# Binder replacements against a DUF3368 domain-containing protein

A helical tryptophan, with arginines close by in the sequence, was the most distinctive residue of this site. The target was a DUF3368 domain-containing protein from Methanosarcinales, and the binder was a 69-residue minibinder.

Target sequence: MSGVVSNAGPLIALGKLNLLHLLEKLYHNVYISKTVYEEVIVNGIRFGCIDAFRARLLIGGIIIVKEATPVMASIFDVRIDEGEIETIELAIRIDADLVLIDDWHARIEARNQGLAVKGTLGVLHSAYKSDLINFKEFEDALREIAYRDDIWISEDLCTKVLDAASASRDSSTG

Starting binder: MTVEEAKKELEKNPKMMQRYKAIKEKNPGASPETLFQFLALDVELDGDGKLSESTRRGIRAARIYIASQ

Modelled complex:
Amino acid sequence: MSGVVSNAGPLIALGKLNLLHLLEKLYHNVYISKTVYEEVIVNGIRFGCIDAFRARLLIGGIIIVKEATPVMASIFDVRIDEGEIETIELAIRIDADLVLIDDWHARIEARNQGLAVKGTLGVLHSAYKSDLINFKEFEDALREIAYRDDIWISEDLCTKVLDAASASRDSSTG
Amino acid sequence: MTVEEAKKELEKNPKMMQRYKAIKEKNPGASPETLFQFLALDVELDGDGKLSESTRRGIRAARIYIASQ
């Protein structure tokens, strides 16, 4: 695996859930742009966010900050922000195996560039399928995301993922 | 890409059209954006996150087609 690049959303969400260690178990390490570092860790610490403090502990080990190279704005949907553009640019530059993004417009753009894409729900699903968390832990995480108003992932998507995983369990157990 | 072009592209991907129809049947009243997000997530979870060019074109086409409904 050449590397995994993450945008802010998955780091914030996994940090709030206290599940950042799944990134090491699934991917060994994760790269972030300097803009993502500033948003998640520097700004988050200023506002006392627990996810920022949790993520900060992983800087230099599991989470590696990389400088993004300025690139022509040719990959644009005007609905994605500068941090998302930098995340996608970094992923292209290092030929990343996977990019972690929650914003739907940015996911579409990353896919248009040929990148493999997962969001926070995809990370949790991968952890469940890899037996890094059991079904109860997976279910609890998805329900917590759906309940919280500070993780911007829709309840509908959480329910969809949980229903799909439950249906798979039911057909295998009979 | 026009709605007509999107429909033609989706006709080349009957699995994707079948997934959309199943999602729509299970979710009466869901917005086009929600239906598209469910479809895209289904495709994402079905593999390792890397998509063929044909599948990527299908997702783009689905976004346009579903939004037109």

All structures and outcomes here were computed, and none was measured. Each design made one replacement in the binder and was compared with the parent sequence, meaning the best one up to that point. The starting binder had no reliable predicted pose on the target.

## Leucine in place of Phe38

Modelling leucine in place of Phe38 suggested poorer binding to the target. This removed an aromatic ring from the binder's third helix, but neither version docked convincingly, so contacts could not explain the result. Phe38 stayed.

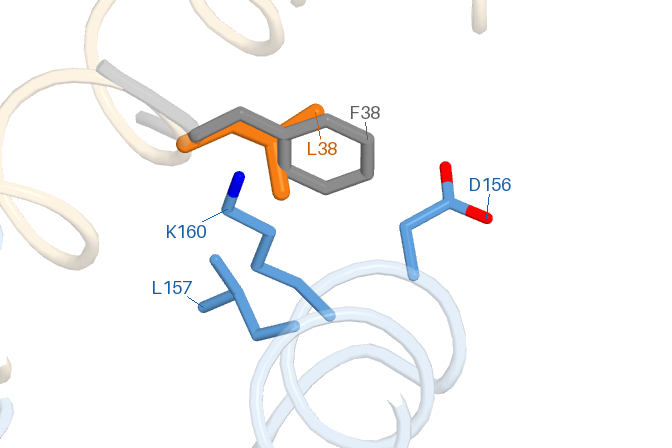
Leucine in place of Phe38 near target Asp156, Leu157 and Lys160, with the old side chain gray, the new one orange and target residues blue. In every panel, a dashed line is a polar contact in that particular model; the description keeps to bonds found in a majority of the models.

## Glutamate in place of Asp42

Our model suggested that glutamate in place of Asp42 hindered recognition of the target. The replacement lengthened a third-helix side chain while preserving its charge. The pose remained uncertain, and aspartate was retained.

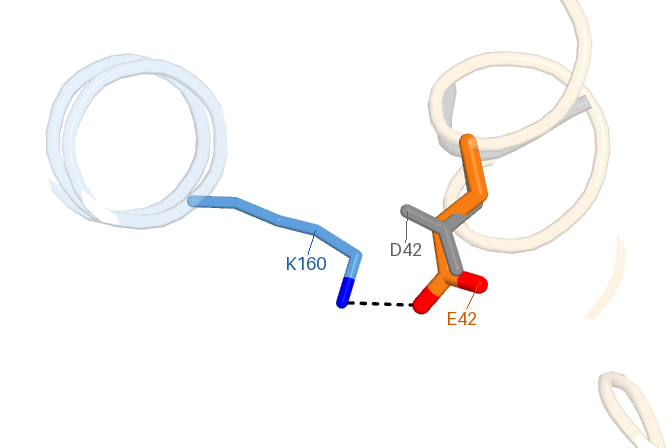
Glutamate in place of Asp42, with target Lys160.

## Phenylalanine in place of Ala40

Phenylalanine in place of Ala40 was a predicted loser for binding the target. A large hydrophobic ring on the third helix brought no dependable pose, and the replacement was dropped.

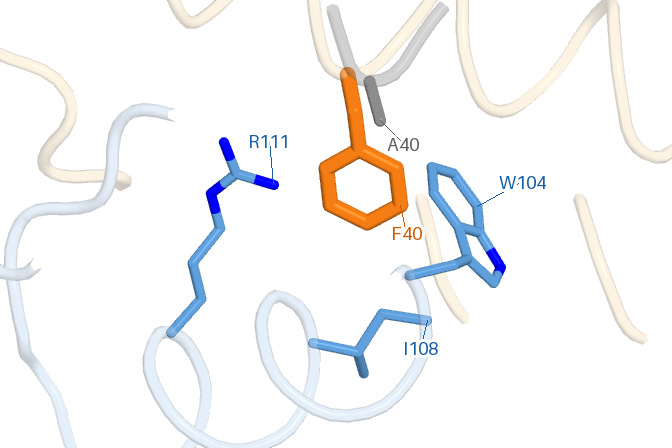
Phenylalanine in place of Ala40, with target Trp104, Ile108 and Arg111.

## Leucine in place of Arg60

Leucine in place of Arg60 was expected to leave the complex with the target about unchanged. Removing this positive charge from the fourth helix left the docking unresolved, and the parent sequence stood.

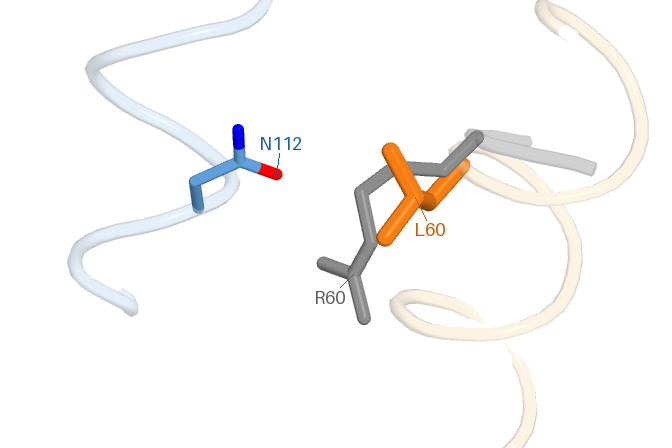
Leucine in place of Arg60, with target Asn112.

## Lysine in place of Leu41

With lysine in place of Leu41, the predicted association with the target seemed to deteriorate. A hydrophobic side chain on the third helix became charged, but there were no trustworthy contacts to compare. Leucine remained.

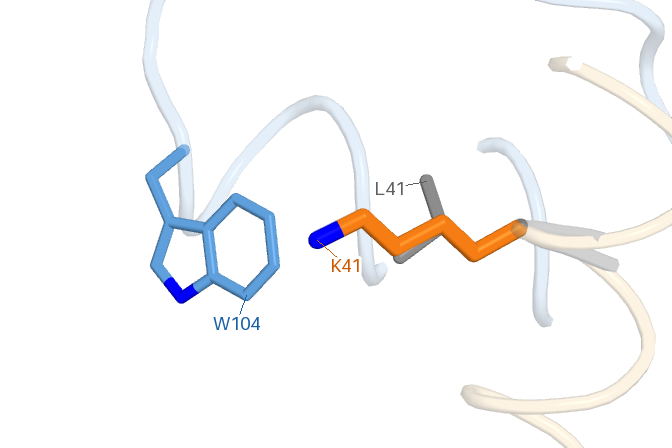
Lysine in place of Leu41, with target Trp104 and the old binder laid onto the new pose.

## Arginine in place of Glu44

Modelling arginine in place of Glu44 suggested weaker binding. This charge reversal on the third helix left the binder's placement just as unclear, and it was not kept.

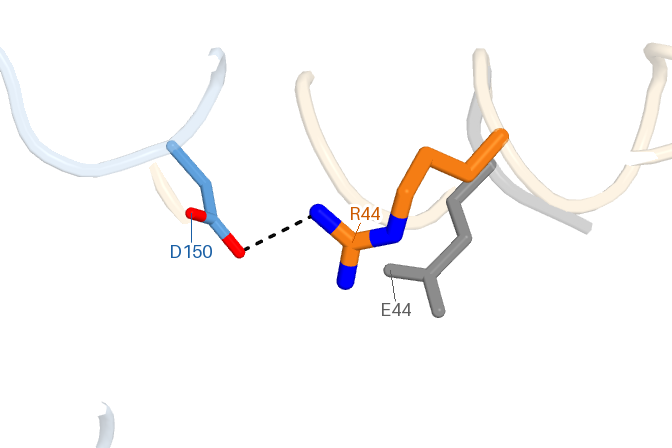
Arginine in place of Glu44, with target Asp150 and the old binder laid onto the new pose.

## Tyrosine in place of Leu41

Our model suggested that tyrosine in place of Leu41 had little effect on recognition of the target. The ring appeared better tolerated than lysine, perhaps because it remained largely hydrophobic, though no settled pose supported that reading. The parent sequence was unchanged.

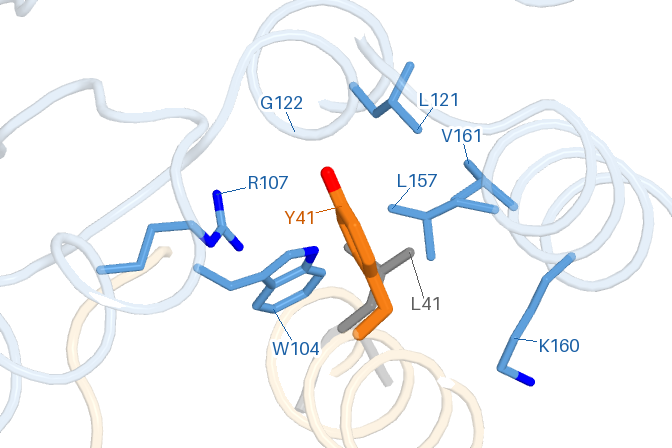
Tyrosine in place of Leu41, with target Trp104, Arg107, Leu121, Gly122, Leu157, Lys160 and Val161.

## Aspartate in place of Ala40

Aspartate in place of Ala40 was a predicted winner for binding the target. A well-defined pose appeared, in which Asp40 formed salt bridges with target Arg107 and Arg111. These arginines lay one helical turn apart, and a carboxylate probably anchored the binder against them in a way that neither alanine nor phenylalanine could. This design became the parent sequence.

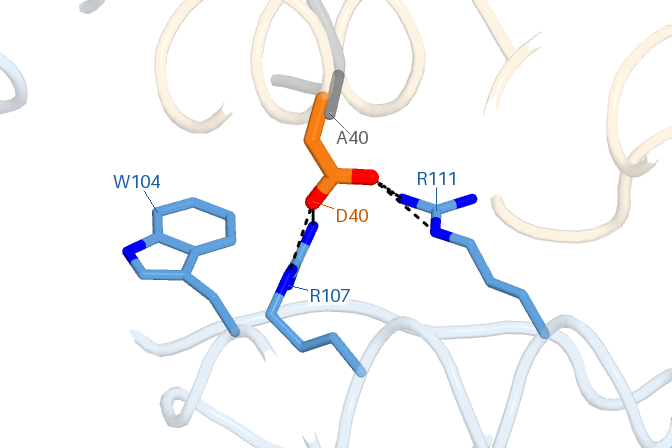
Aspartate in place of Ala40, with target Trp104, Arg107 and Arg111.

## Glutamine in place of Asp40

Glutamine in place of Asp40 was expected to weaken the complex. The pose became unreliable again, without the anchoring salt bridges to target Arg107 and Arg111. Glutamine can hydrogen-bond but is neutral, which suggested that polarity alone was insufficient here. Asp40 stayed.

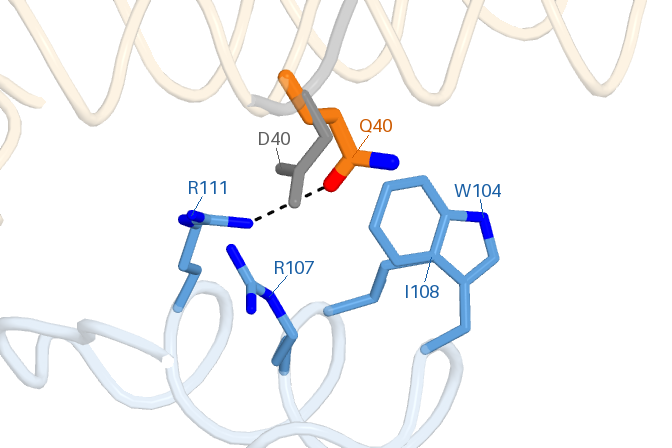
Glutamine in place of Asp40, with target Trp104, Arg107, Ile108 and Arg111.

## Threonine in place of Asp42

With threonine in place of Asp42, the modelled association seemed to deteriorate. Asp42 had rested against target Lys160 and formed a salt bridge with it, whereas the threonine design had no credible pose. Losing the charge probably mattered, but glutamate had also fared worse in the starting binder, so length may have counted too. Aspartate was kept.

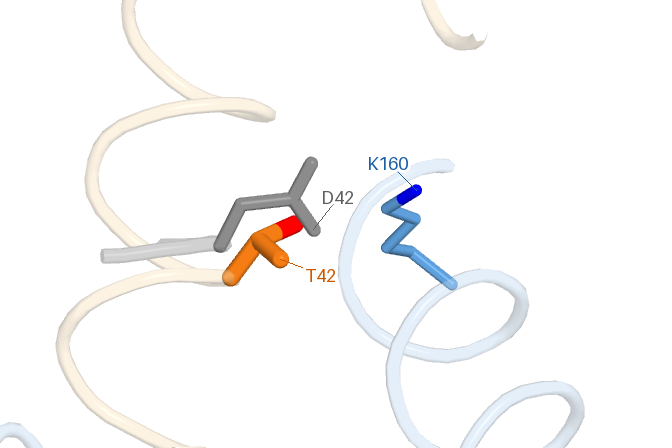
Threonine in place of Asp42, with target Lys160.

## Leucine in place of Thr34

Modelling leucine in place of Thr34 suggested much better binding. Thr34, on the third helix, had made no consistent contact, while leucine reached target Asp156 and packed against it. Binder Lys50, in a loop, also gained a salt bridge with target Asp95. Leucine's larger nonpolar surface and greater preference for helices may both have helped seat the binder. The replacement joined Asp40 in the parent sequence.

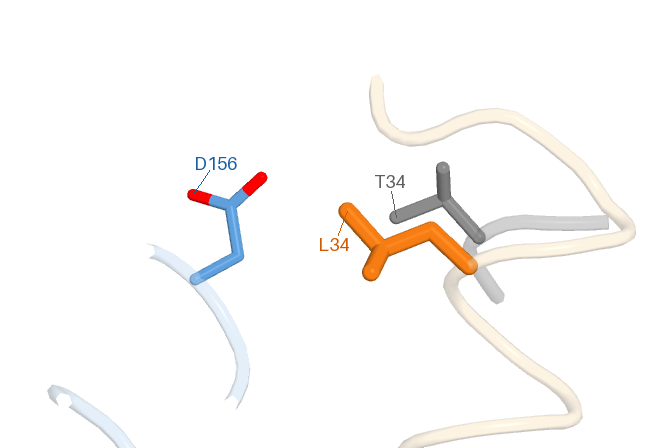
Leucine in place of Thr34, with target Asp156.

## Lysine in place of Leu34

Our model suggested that lysine in place of Leu34 hindered recognition of the target. Packing against target Asp156 gave way to a salt bridge with it, and binder Asp42 picked up packing against target Lys160. An exposed salt bridge competes with water and may have been worth less than leucine's nonpolar contact. Leu34 was retained.

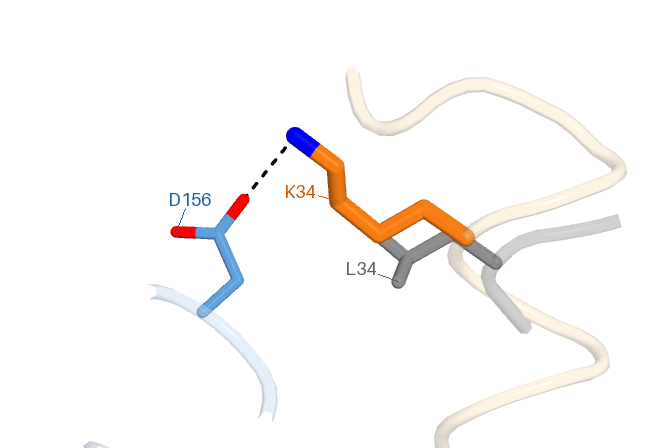
Lysine in place of Leu34, with target Asp156.

## Tyrosine in place of Phe36

Tyrosine in place of Phe36 was a predicted winner for binding. Both rings lay against target Ile108 from the third helix, so the contacts did not explain the gain. The hydroxyl may have suited a partly exposed edge of the interface. Tyr36 was carried forward.

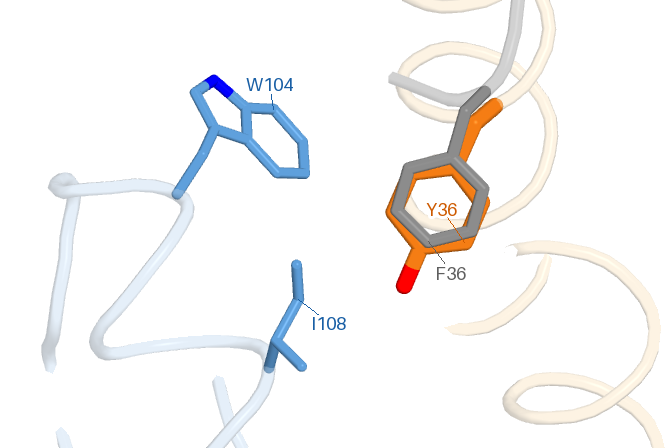
Tyrosine in place of Phe36, with target Trp104 and Ile108.

## Tyrosine in place of Leu45

Tyrosine in place of Leu45 was expected to weaken the complex. From the third helix, it kept leucine's packing against target His125 and Val161 and also reached Gly122. Binder Leu41 shifted from target Val161 to Trp104, and binder Glu44 lost its hydrogen bond to the backbone of target Gly119.

Binder Lys50 exchanged packing on target Ala116 for a hydrogen bond to the Ala96 backbone, while binder Asp40 gained a backbone hydrogen bond with target Arg111. The bulkier ring apparently displaced its neighbours at a cost that the new contacts did not repay. Leu45 stayed.

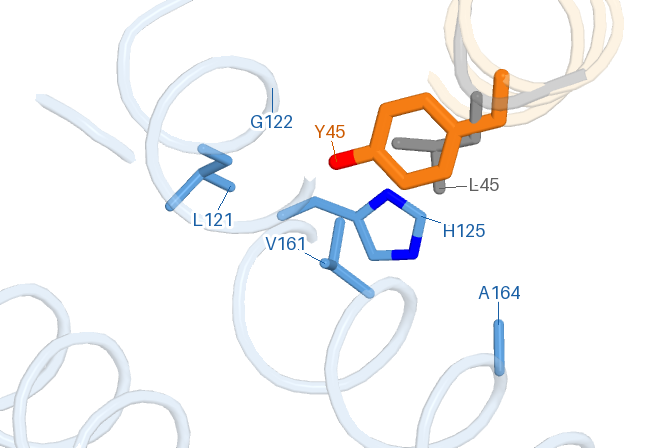
Tyrosine in place of Leu45, with target Leu121, Gly122, His125, Val161 and Ala164.

## Leucine in place of Phe38

With leucine in place of Phe38, now in a parent sequence carrying Leu34, Tyr36 and Asp40, the predicted association seemed to improve. Phenylalanine had touched target Asp156, Leu157 and Lys160, whereas leucine contacted only Leu157 and Lys160. Packing against target Trp104 was gained by binder Glu33 and lost by binder Asp40.

The smaller side chain may have let the helix settle more closely. The same replacement had fared worse in the starting binder, so its value evidently depended on the surrounding sequence. This time it was kept.

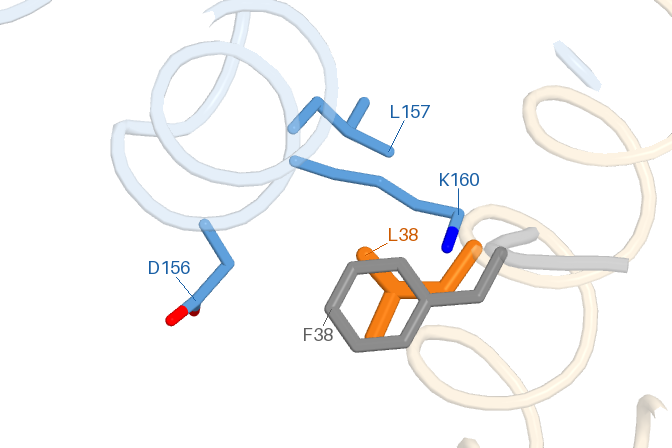
Leucine in place of Phe38, with target Asp156, Leu157 and Lys160.

## Aspartate in place of Gln37

Modelling aspartate in place of Gln37 suggested far poorer binding. Glutamine had packed against target Trp104 from the third helix, but aspartate touched Leu157 instead, and binder Lys50 lost its salt bridge with target Asp95. A short, charged side chain probably covered the tryptophan poorly and was costly to bury beside leucine. Gln37 remained.

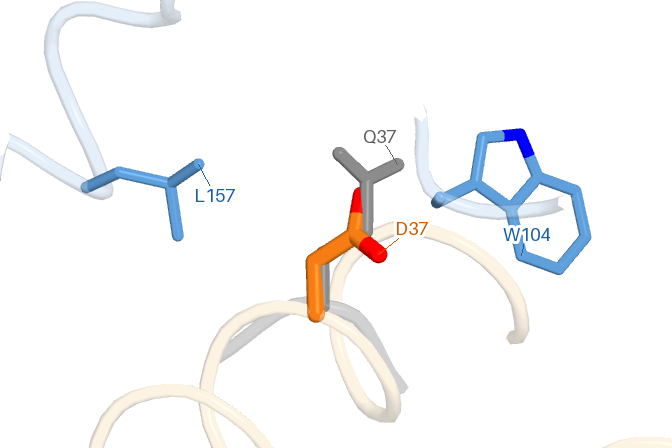
Aspartate in place of Gln37, with target Trp104 and Leu157.

## Valine in place of Ile64

Our model suggested that valine in place of Ile64 hardly affected recognition of the target. Neither side chain made lasting contact from this fourth-helix position, which probably explained the indifference, although binder Gln37 gained packing against target Leu157. The parent sequence kept isoleucine.

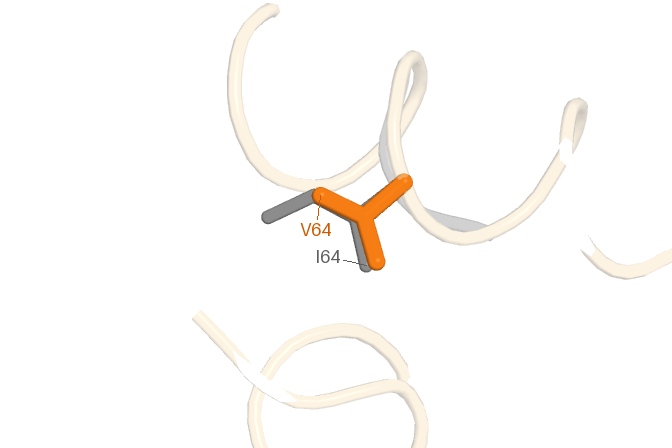
Valine in place of Ile64, with no target residue close enough to be drawn.

## The best design and what the predictions favored

The best design carried Leu34, Tyr36, Leu38 and Asp40. It had a confidently modelled interface and was predicted to bind far better than the starting binder.

Final binder: MTVEEAKKELEKNPKMMQRYKAIKEKNPGASPELLYQLLDLDVELDGDGKLSESTRRGIRAARIYIASQ

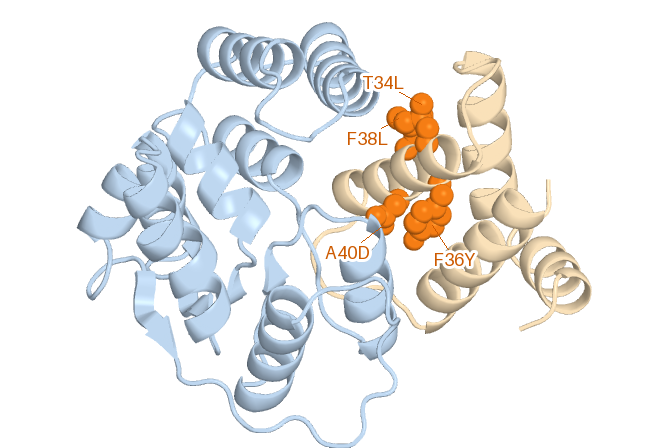
The whole final complex, with the target pale blue, the binder pale orange and side chains that differed from the start as orange spheres.

The binder's third helix carried most of the interface, and the predictions favored acidic side chains facing the target's basic ones. Binder Asp40 paired with target Arg107 and Arg111, and binder Asp42 with target Lys160. Binder Glu44 paired with target Arg107, packed against Lys118 and hydrogen-bonded to the Gly119 backbone.

Around these charges, the predictions favored leucines at binder positions 34, 38, 41 and 45, covering target Asp156, Leu157, Lys160, Val161 and His125, though tyrosine at 41 had been neutral in the starting binder. Target Trp104 was covered by binder Glu33, Tyr36 and Gln37, with Tyr36 also against target Ile108.

Further contacts came from positions that were never varied. Binder Lys50 met target Asp95 and Ala116, binder Leu51 and Ile59 lay against target Arg111, and binder Arg56 and Arg63 touched target Gly114 and Ile108, respectively.

The predictions disfavored neutral residues at binder position 40, glutamate or threonine at 42, arginine at 44, lysine at 34 or 41, tyrosine at 45 and especially aspartate at 37. Results obtained before the binder had a reliable pose were the least certain guide.